# A nanobody against the strands and loops of a cadherin-23 domain

The nanobody covered a patch of β-strands and flanking loops on a cadherin domain of human cadherin-23, a surface that mixed aromatic and aliphatic side chains with polar and basic ones. Every structure and outcome described here was computed, and none came from a binding measurement.

Target sequence: SPQYQLLTVPEHSPRGTLVGNVTGAVDADEGPNAIVYYFIAAGNEEKNFHLQPDGCLLVLRDLDREREAIFSFIVKASSNRSWTPPRGPSPTLDLVADLTLQEVRVVLEDINDQPPRF

Starting nanobody: QVQLQESGGGLVQPGGSLRLSCAASGFTISDHTMYWVRQAPEKGLEWVSTIFDDGSLKYYKESVKGRFTVSRDNAKNTLYLQMNSLKPEDAAQYYCATELTNSHGYLVPYRGQGTQVTVSS

Backbone model:
């Protein structure tokens, strides 16, 4: 099976368009802690997407398939226990060993963006 | 030093209103999507609202839509949450939050200490 989640969205989708949901993280040791917070930890430096904490992935910029057709980034699933106040040293992510990390790839769908010609 | 400091909580009757503020220091919110999240005593952390960096788009948890309004004043480095028609289920510690880049280049979540909202029933 692929080690990443694949989503698609049409190119040139308006800012705020829903791409899909990043779901499926489970912490079996959390018991009834229920609430999972998602965020993009790496790979979205141009700010093409925004990930809502509930897992809804949104388009943030106009995206052009001719410029870049596939985007790849790392999502972190977090529980209440992983939150810290902004004090002391910044936390680090261990991307190799951390099972709460998932690669997500977004593929842009081609659309007909050329006007009709006579 | 990075700080997010929430204020404006308090005790209110059902149907009442409160306006929360979140003053940021040590970074500039104008480059960041900002969130409100909350935690009730018998629940985990729950997303409430999101506002994009320029304020152009706002999103709400379904149960608060139409009652809560998120806003930002980037010039004052401050985020707001106007809460109207408050219900007992809205009682919680409210936090503003964002993701900031750490020294390893990764985004990590930050939140403040929170402000308590209590709704008497």
């Amino acid at each position: 099976s692929p080690q990443y989640q694949l989503l698609t969205v049409p190119e040139h989708s308006p800012r705020g368009t829903l791409v899909g949901n990043v779901t499926g993280a489970v912490d079996a040791d959390e018991g009834p802690n229920a609430i999972v917070y998602y965020f993009i930890a790496a790979g979205n430096e141009e700010k093409n997407f925004h990930l809502q904490p509930d897992g809804c992935l949104l388009v943030l910029r106009d995206l052009d398939r001719e410029r870049e057709a596939i985007f790849s980034f790392i999502v972190k699933a977090s529980s209440n226990r992983s939150w810290t106040p902004p004090r002391g040293p910044s936390p680090t992510l261990d991307l190799v060993a951390d099972l709460t990390l998932q690669e997500v790839r977004v593929v842009l769908e081609d659309i007909n963006d050329q006007p009709p010609r006579f | 030093q990075v700080q997010l400091q929430e204020s404006g909580g308090g005790l209110v009757q059902p149907g009442g209103s409160l306006r929360l503020s979140c003053a940021a220091s040590g970074f500039t919110i104008s480059d960041h999507t900002m969130y409100w999240v909350r935690q009730a005593p018998e629940k985990g952390l729950e997303w409430v609202s999101t506002i994009f960096d320029d304020g152009s788009l706002k999103y709400y948890k379904e149960s608060v839509k139409g009652r809560f309004t998120v806003s930002r004043d980037n010039a004052k480095n401050t985020l707001y949450l106007q809460m109207n028609s408050l219900k007992p289920e809205d009682a919680a510690q409210y936090y503003c939050a964002t993701e900031l880049t750490n020294s390893h280049g990764y985004l990590v979540p930050y939140r403040g200490q929170g402000t308590q909202v209590t709704v008497s029933s």

Residues were numbered sequentially along each chain, without an antibody numbering scheme. Each candidate was made from and compared with the reference, the best design up to that point.

## CDR2 and the surface around target Arg15

The pair F52W and D53Y was predicted to be strongly deleterious. In the starting design, binder Phe52 lay against target Arg15, His50, Leu58 and Leu60, while binder Asp53 formed a salt bridge with that arginine. The candidate could not be placed reliably on the target. Lost charge pairing and added bulk were both plausible causes.

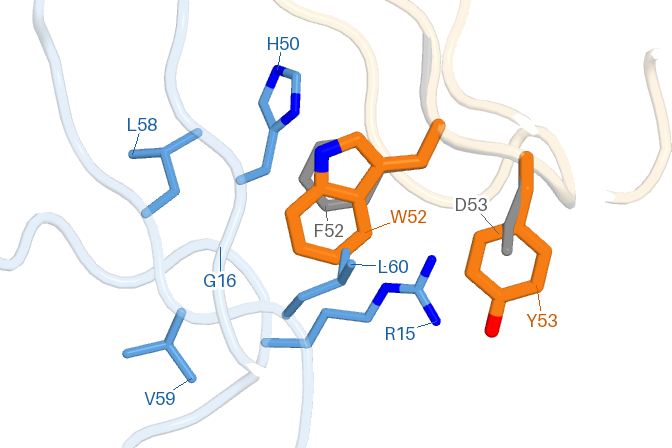
F52W and D53Y overlaid on the reference pose near target Arg15, His50, Leu58 and Leu60, with old side chains gray, new ones orange and target residues blue. The close-ups each come from a single predicted structure, whose polar contacts are dashed; some don't hold up in repeat predictions, and the text doesn't count them.

L57S alone was also predicted to be strongly deleterious. Binder Leu57 had only grazed target Arg15 and Gly16, yet with serine no dependable binding mode emerged. Such slight contacts did not explain so large an effect.

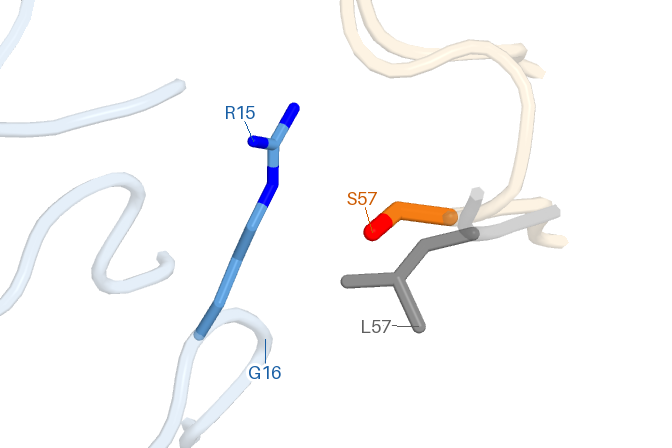
L57S overlaid on the reference pose beside target Arg15 and Gly16.

## The CDRs over the target's strands

For T50K with E99A, the prediction was highly deleterious. Binder Thr50 had hydrogen-bonded to target Gln52, and binder Glu99 to target Tyr37 while resting on Phe39. The new arrangement was uncertain, but lysine may have been too long for the threonine's place, and alanine had no side-chain group to accept a hydrogen bond.

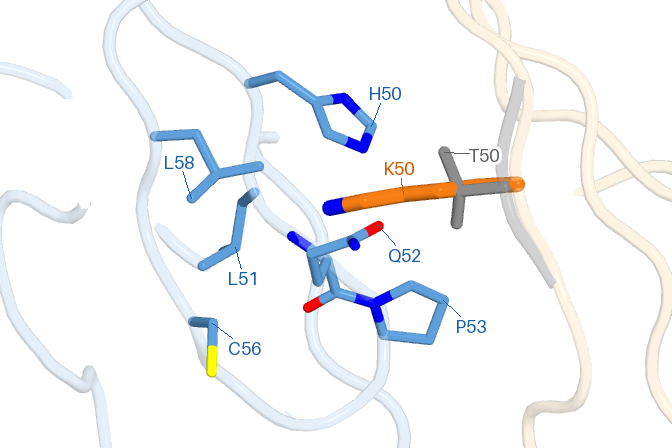
T50K overlaid on the reference pose near target His50, Gln52 and Leu58.

Combining Y35F and P109A was predicted to be severely deleterious. Binder Tyr35 in CDR1 had touched target His50 and Pro53, and binder Pro109 in CDR3 had leaned on target Phe39. Without a trustworthy model of this complex, the missing hydroxyl and a looser CDR3 both remained possible explanations.

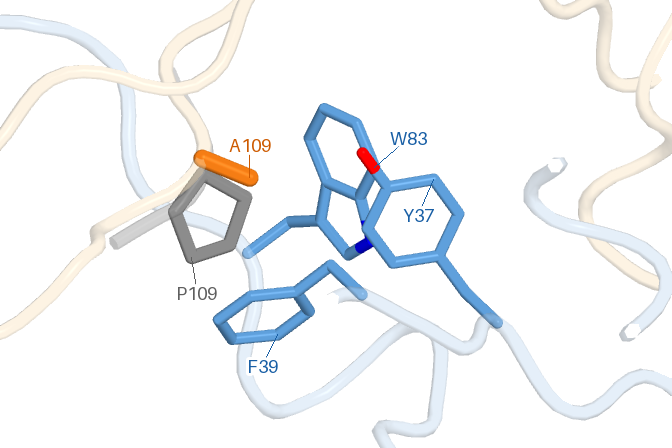
P109A overlaid on the reference pose near target Tyr37, Phe39 and Trp83.

Larger residues at the same positions, Y35W and P109L, were likewise predicted to be strongly deleterious. No convincing complex resulted. Tryptophan might have crowded target His50 and Pro53, or leucine might have altered the loop's fit against target Phe39.

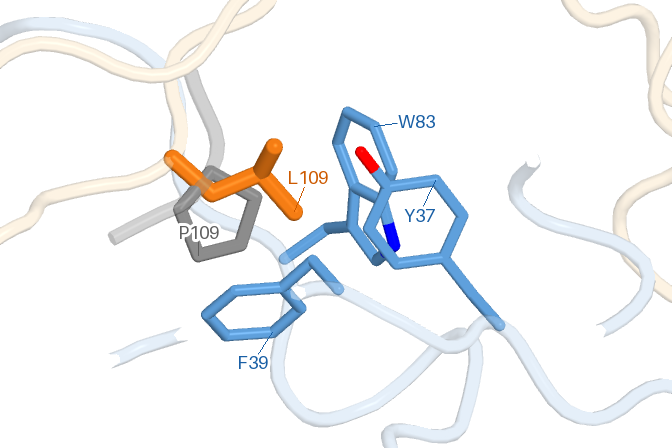
P109L overlaid on the reference pose near target Tyr37, Phe39 and Trp83.

The candidate carrying L57P and Y106D was predicted to be highly deleterious. Its placement was unresolved. Binder Tyr106 had rested against target Ala42 and Leu93, nonpolar partners ill suited to a carboxylate, and proline at binder position 57 could have distorted CDR2.

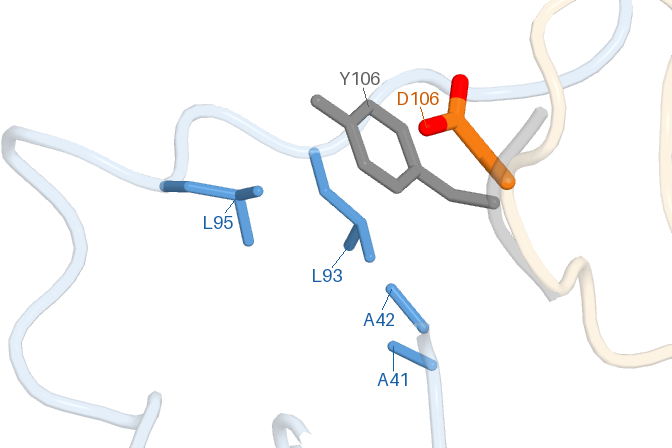
Y106D overlaid on the reference pose near target Ala41, Ala42 and Leu93.

A strongly deleterious prediction followed for E99D with P109A. Both original residues had touched target Phe39, and the glutamate had also bonded to target Tyr37. The shorter replacements may have failed to reach these rings, although the model was too uncertain to show it.

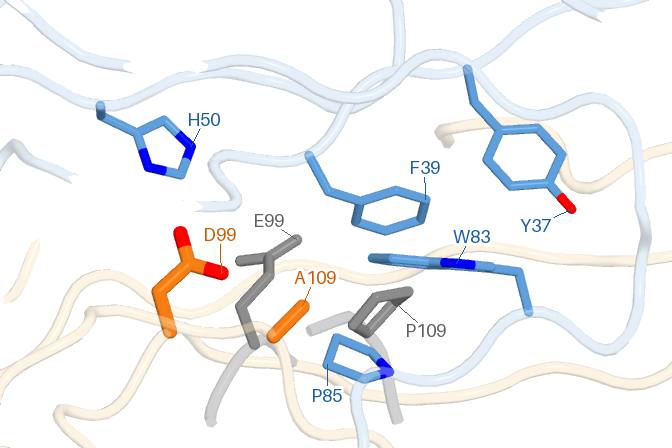
P109A and E99D with target Tyr37, Phe39 and Trp83.

F52V together with L57N was predicted to be severely deleterious, leaving the starting design as the reference. This candidate had no reliable orientation either. Valine probably covered less of target Leu58 and Leu60 than the phenyl ring had, while asparagine removed the nonpolar side chain near target Arg15.

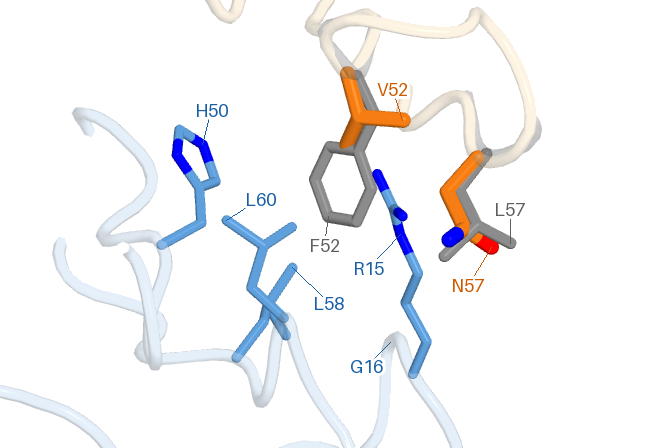
F52V and L57N overlaid on the reference pose near target Arg15, Gly16, Leu58 and Leu60.

## CDR1 at target His50 and CDR3 at target Ala41

T33I was predicted to be beneficial and entered the reference. Like the threonine before it, binder Ile33 lay against target His50, and its larger nonpolar side chain may have covered the ring better. The gain came despite the loss of a backbone hydrogen bond between binder Leu107 and target Ala41.

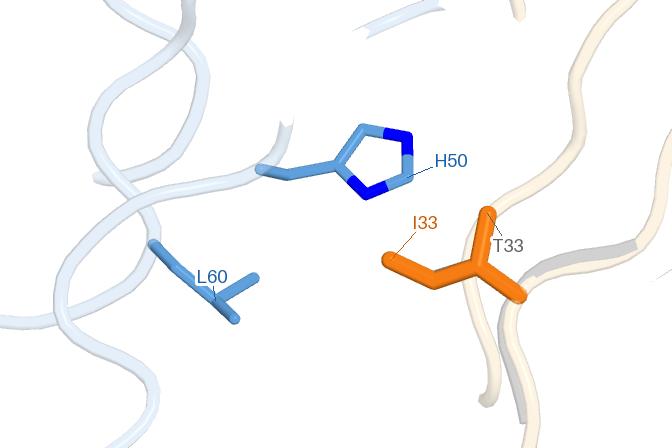
T33I near target His50 and Leu60, with the earlier binder overlaid on the new pose.

Adding N102D and L107N was also predicted to be beneficial, and both were kept. Binder Leu107 had by then only brushed target Phe39 and Ile40. Its replacement, Asn107, hydrogen-bonded to the backbone of target Ile40, settled against Ala41 and restored the main-chain bond to that alanine. Binder residue 102 merely exchanged a glancing contact with target Pro86 for one with Pro85, and binder Tyr35 lost a hydrogen bond to target His50. Pairing with the target backbone offered a plausible explanation, though neither mutation was tested alone.

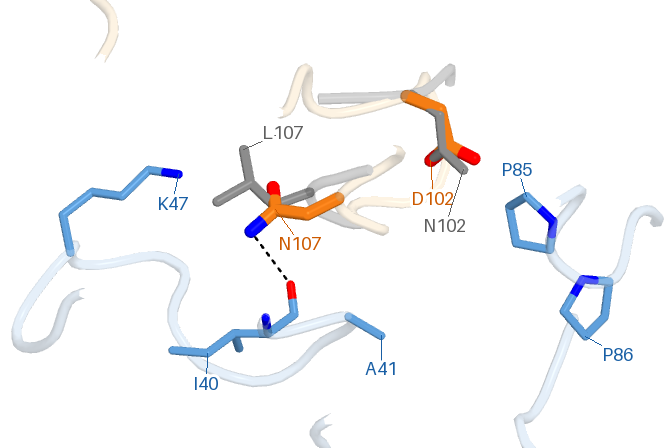
L107N and N102D with target Ile40, Ala41, Pro85 and Pro86.

For Y35N with H104S the prediction was beneficial, and this candidate became the reference. Binder Asn35 kept the tyrosine's contact with target Pro53 but gave up His50, while binder Ser104 scarcely reached target Pro91, where the histidine had rested. Elsewhere, binder Val37, Phe52 and Ala97 gained contacts with target Pro53, Gly16 and Tyr37, respectively. The smaller side chains may together have let the nanobody sit closer.

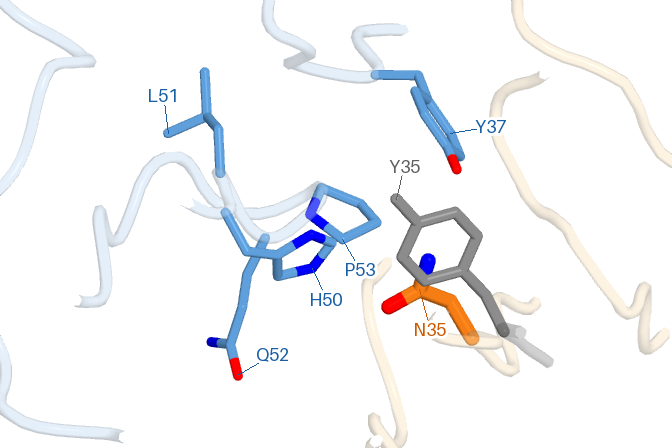
Y35N with target Tyr37, His50, Gln52 and Pro53.

## Around target Tyr37, Phe39 and Pro53

F52W with E99W was predicted to be strongly deleterious. Binder Trp52 retained the phenylalanine's partners, target Arg15, Gly16, Leu58 and Leu60. Binder Trp99 stayed against target Tyr37 and Phe39 and reached Pro53, but lacked the glutamate's hydrogen bond to Tyr37. Binder Ile33 parted from target Leu60, and binder Val37 from target Tyr37 and Pro53, suggesting that the added bulk held neighbouring surfaces apart.

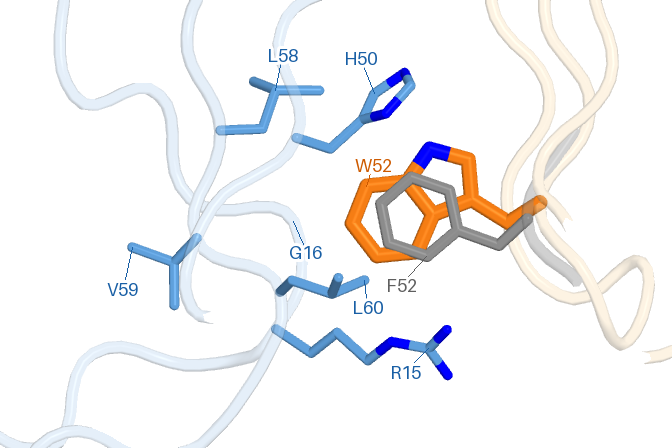
F52W with target Arg15, Gly16, Leu58 and Leu60.

On its own, E99M was predicted to be deleterious. Methionine still touched target Phe39, but neither bonded to nor rested on target Tyr37. Binder Val37 also left that tyrosine, binder Pro109 left target Trp83, and binder Gln113 lost its hydrogen bond to target Arg81. Since methionine roughly matches glutamate in length, the position appeared to need a good hydrogen-bond acceptor as well as reach.

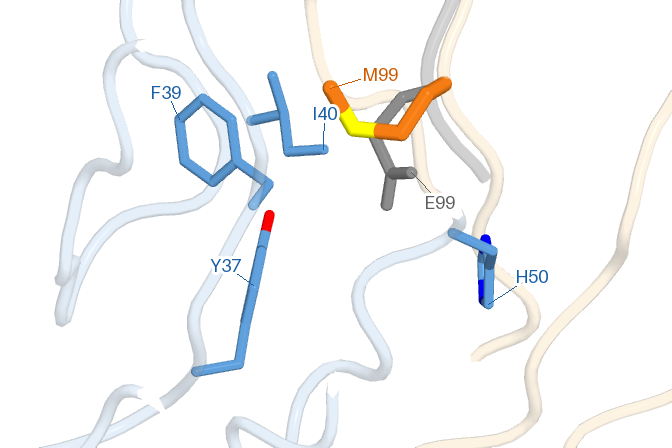
E99M with target Tyr37, Phe39, Ile40 and His50.

The combination of N35Y and V108F gave a deleterious prediction. The restored binder Tyr35 regained target His50, and binder Phe108 extended the valine's contact with target Pro85 to Pro86. The nanobody shifted, bringing its Leu45 and Ala97 onto target Trp83 and its Asp102 into a hydrogen bond with target Ser90. In exchange, binder Val37, Trp47 and Phe52 lost target Pro53, Gln52 and Gly16, respectively. The new contacts apparently did not make up for the altered seating.

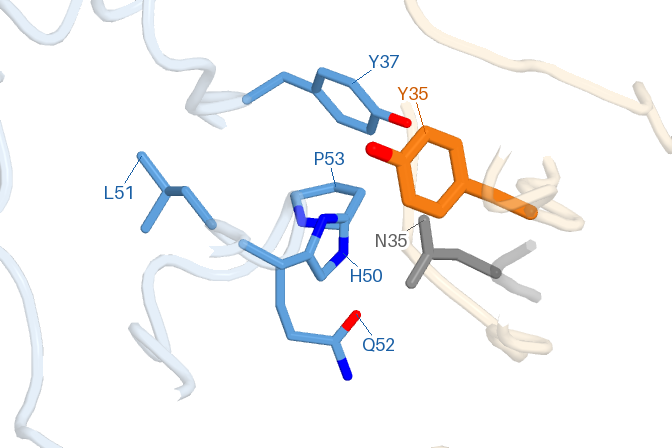
N35Y with target Tyr37, His50, Gln52 and Pro53.

E99D paired with Y106D was predicted to be deleterious. Binder Asp99 lost target Tyr37 and only skimmed Phe39, consistent with a carboxylate held on too short a side chain. Binder Tyr106 had nestled among target Ala42, Trp83, Pro85, Pro91 and Leu93 and hydrogen-bonded to the Pro91 backbone, whereas aspartate made only faint contact with target Ser90 and Pro91. Framework contacts with target Arg81 also disappeared. Either mutation could have accounted for the decline.

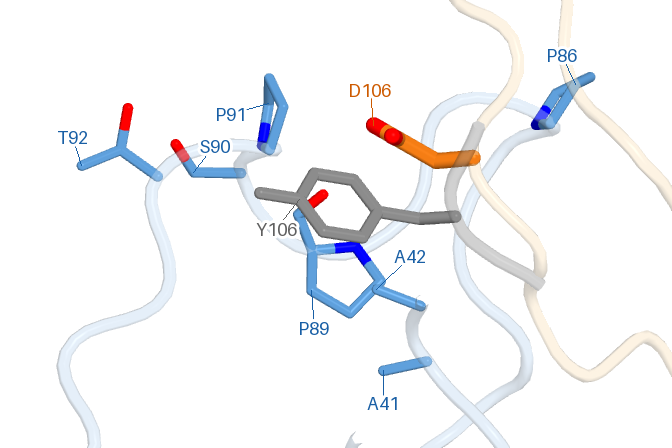
Y106D with target Ala42, Ser90, Pro91 and Thr92.

## The flanking loops at target Arg15 and Trp83

F52H and P109W were together predicted to be severely deleterious. The complex could no longer be modelled with confidence. Histidine put a smaller, more polar ring where binder Phe52 had covered target Leu58 and Leu60, and tryptophan may not have fitted the proline's place against target Phe39 and Trp83.

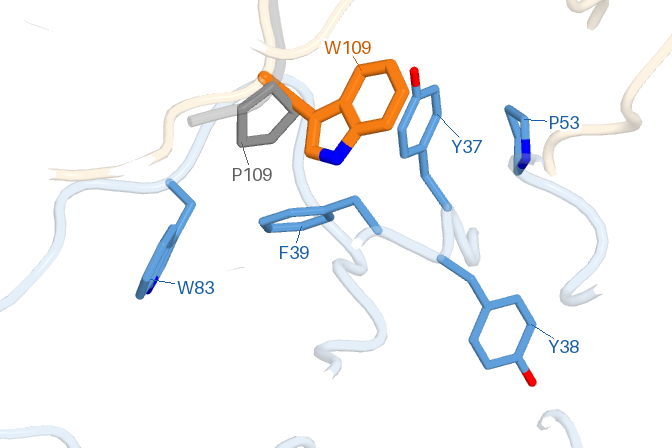
P109W overlaid on the reference pose near target Tyr37, Phe39 and Trp83.

Applied to the current reference, L57S was predicted to be deleterious, though less so than in the starting design. Binder Leu57 now rested on target Arg15, which serine hardly reached. Binder Tyr59 also lost its hydrogen bond to the backbone of target Gly16. Gains elsewhere, including a bond from binder Tyr106 to the backbone of target Thr92, did not compensate. The leucine may have helped to position CDR2 in both backgrounds.

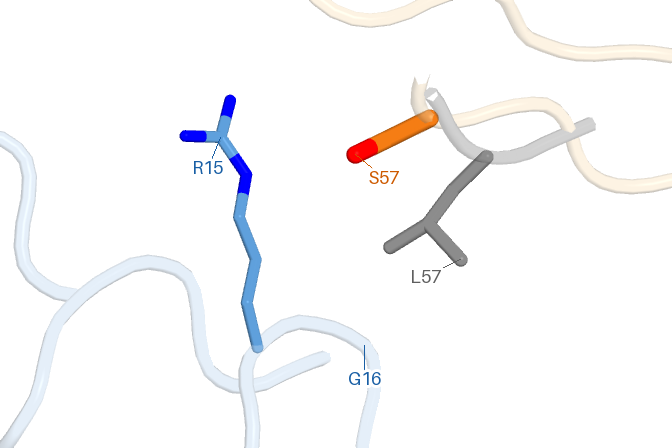
L57S with target Arg15 and Gly16.

V108L was predicted to be neutral and was not carried forward. Leucine kept the valine's contact with target Pro85 and added Trp83. Meanwhile, binder Pro109 lost that tryptophan, binder Tyr106 lost its bond to the backbone of target Pro91, and binder Arg111 no longer lay against target Arg81. The gain and losses seemed to cancel.

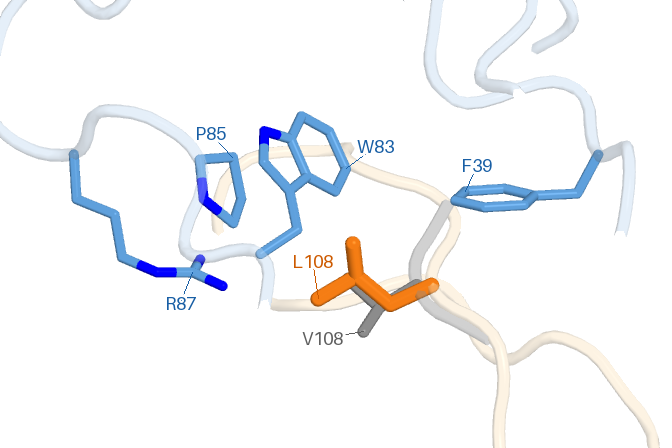
V108L with target Phe39, Trp83, Pro85 and Arg87.

## The interface as a whole

The best design of the series carried T33I, Y35N, N102D, H104S and L107N. Together these mutations were predicted to be strongly beneficial relative to the start, and the interface was modelled with confidence.

Final nanobody: QVQLQESGGGLVQPGGSLRLSCAASGFTISDHIMNWVRQAPEKGLEWVSTIFDDGSLKYYKESVKGRFTVSRDNAKNTLYLQMNSLKPEDAAQYYCATELTDSSGYNVPYRGQGTQVTVSS

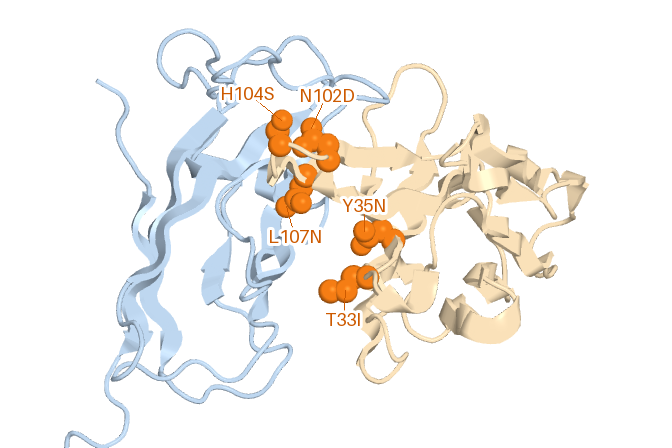
The final complex, with the target pale blue, the binder pale orange and side chains that differ from the start shown as orange spheres.

Over the target's strands, the predictions favored close nonpolar packing combined with well-placed hydrogen bonds. Single mutations supported isoleucine over threonine at binder position 33, facing target His50 and Leu60, and glutamate over methionine at 99, bonding to target Tyr37. Beside the strands, they supported leucine over serine at binder position 57, against target Arg15.

Evidence from paired mutations was less direct. In CDR1 and CDR2, the favored binder had a compact Asn35 at target Pro53, Thr50 bonding to target Gln52, Phe52 over the target's leucines, and an acidic Asp53 that joined binder Asp54 in pairing with target Arg15. Its CDR3 offered an aromatic Tyr106 to the target's proline-rich loop, a polar Asn107 to the backbone of target Ile40, and Pro109 to target Phe39 and Trp83.

The predictions disfavored candidates that replaced binder Phe52, Glu99 or Pro109, or put aspartate at binder position 106. Extra bulk was no general remedy, since every candidate that introduced a tryptophan fared far worse than its reference.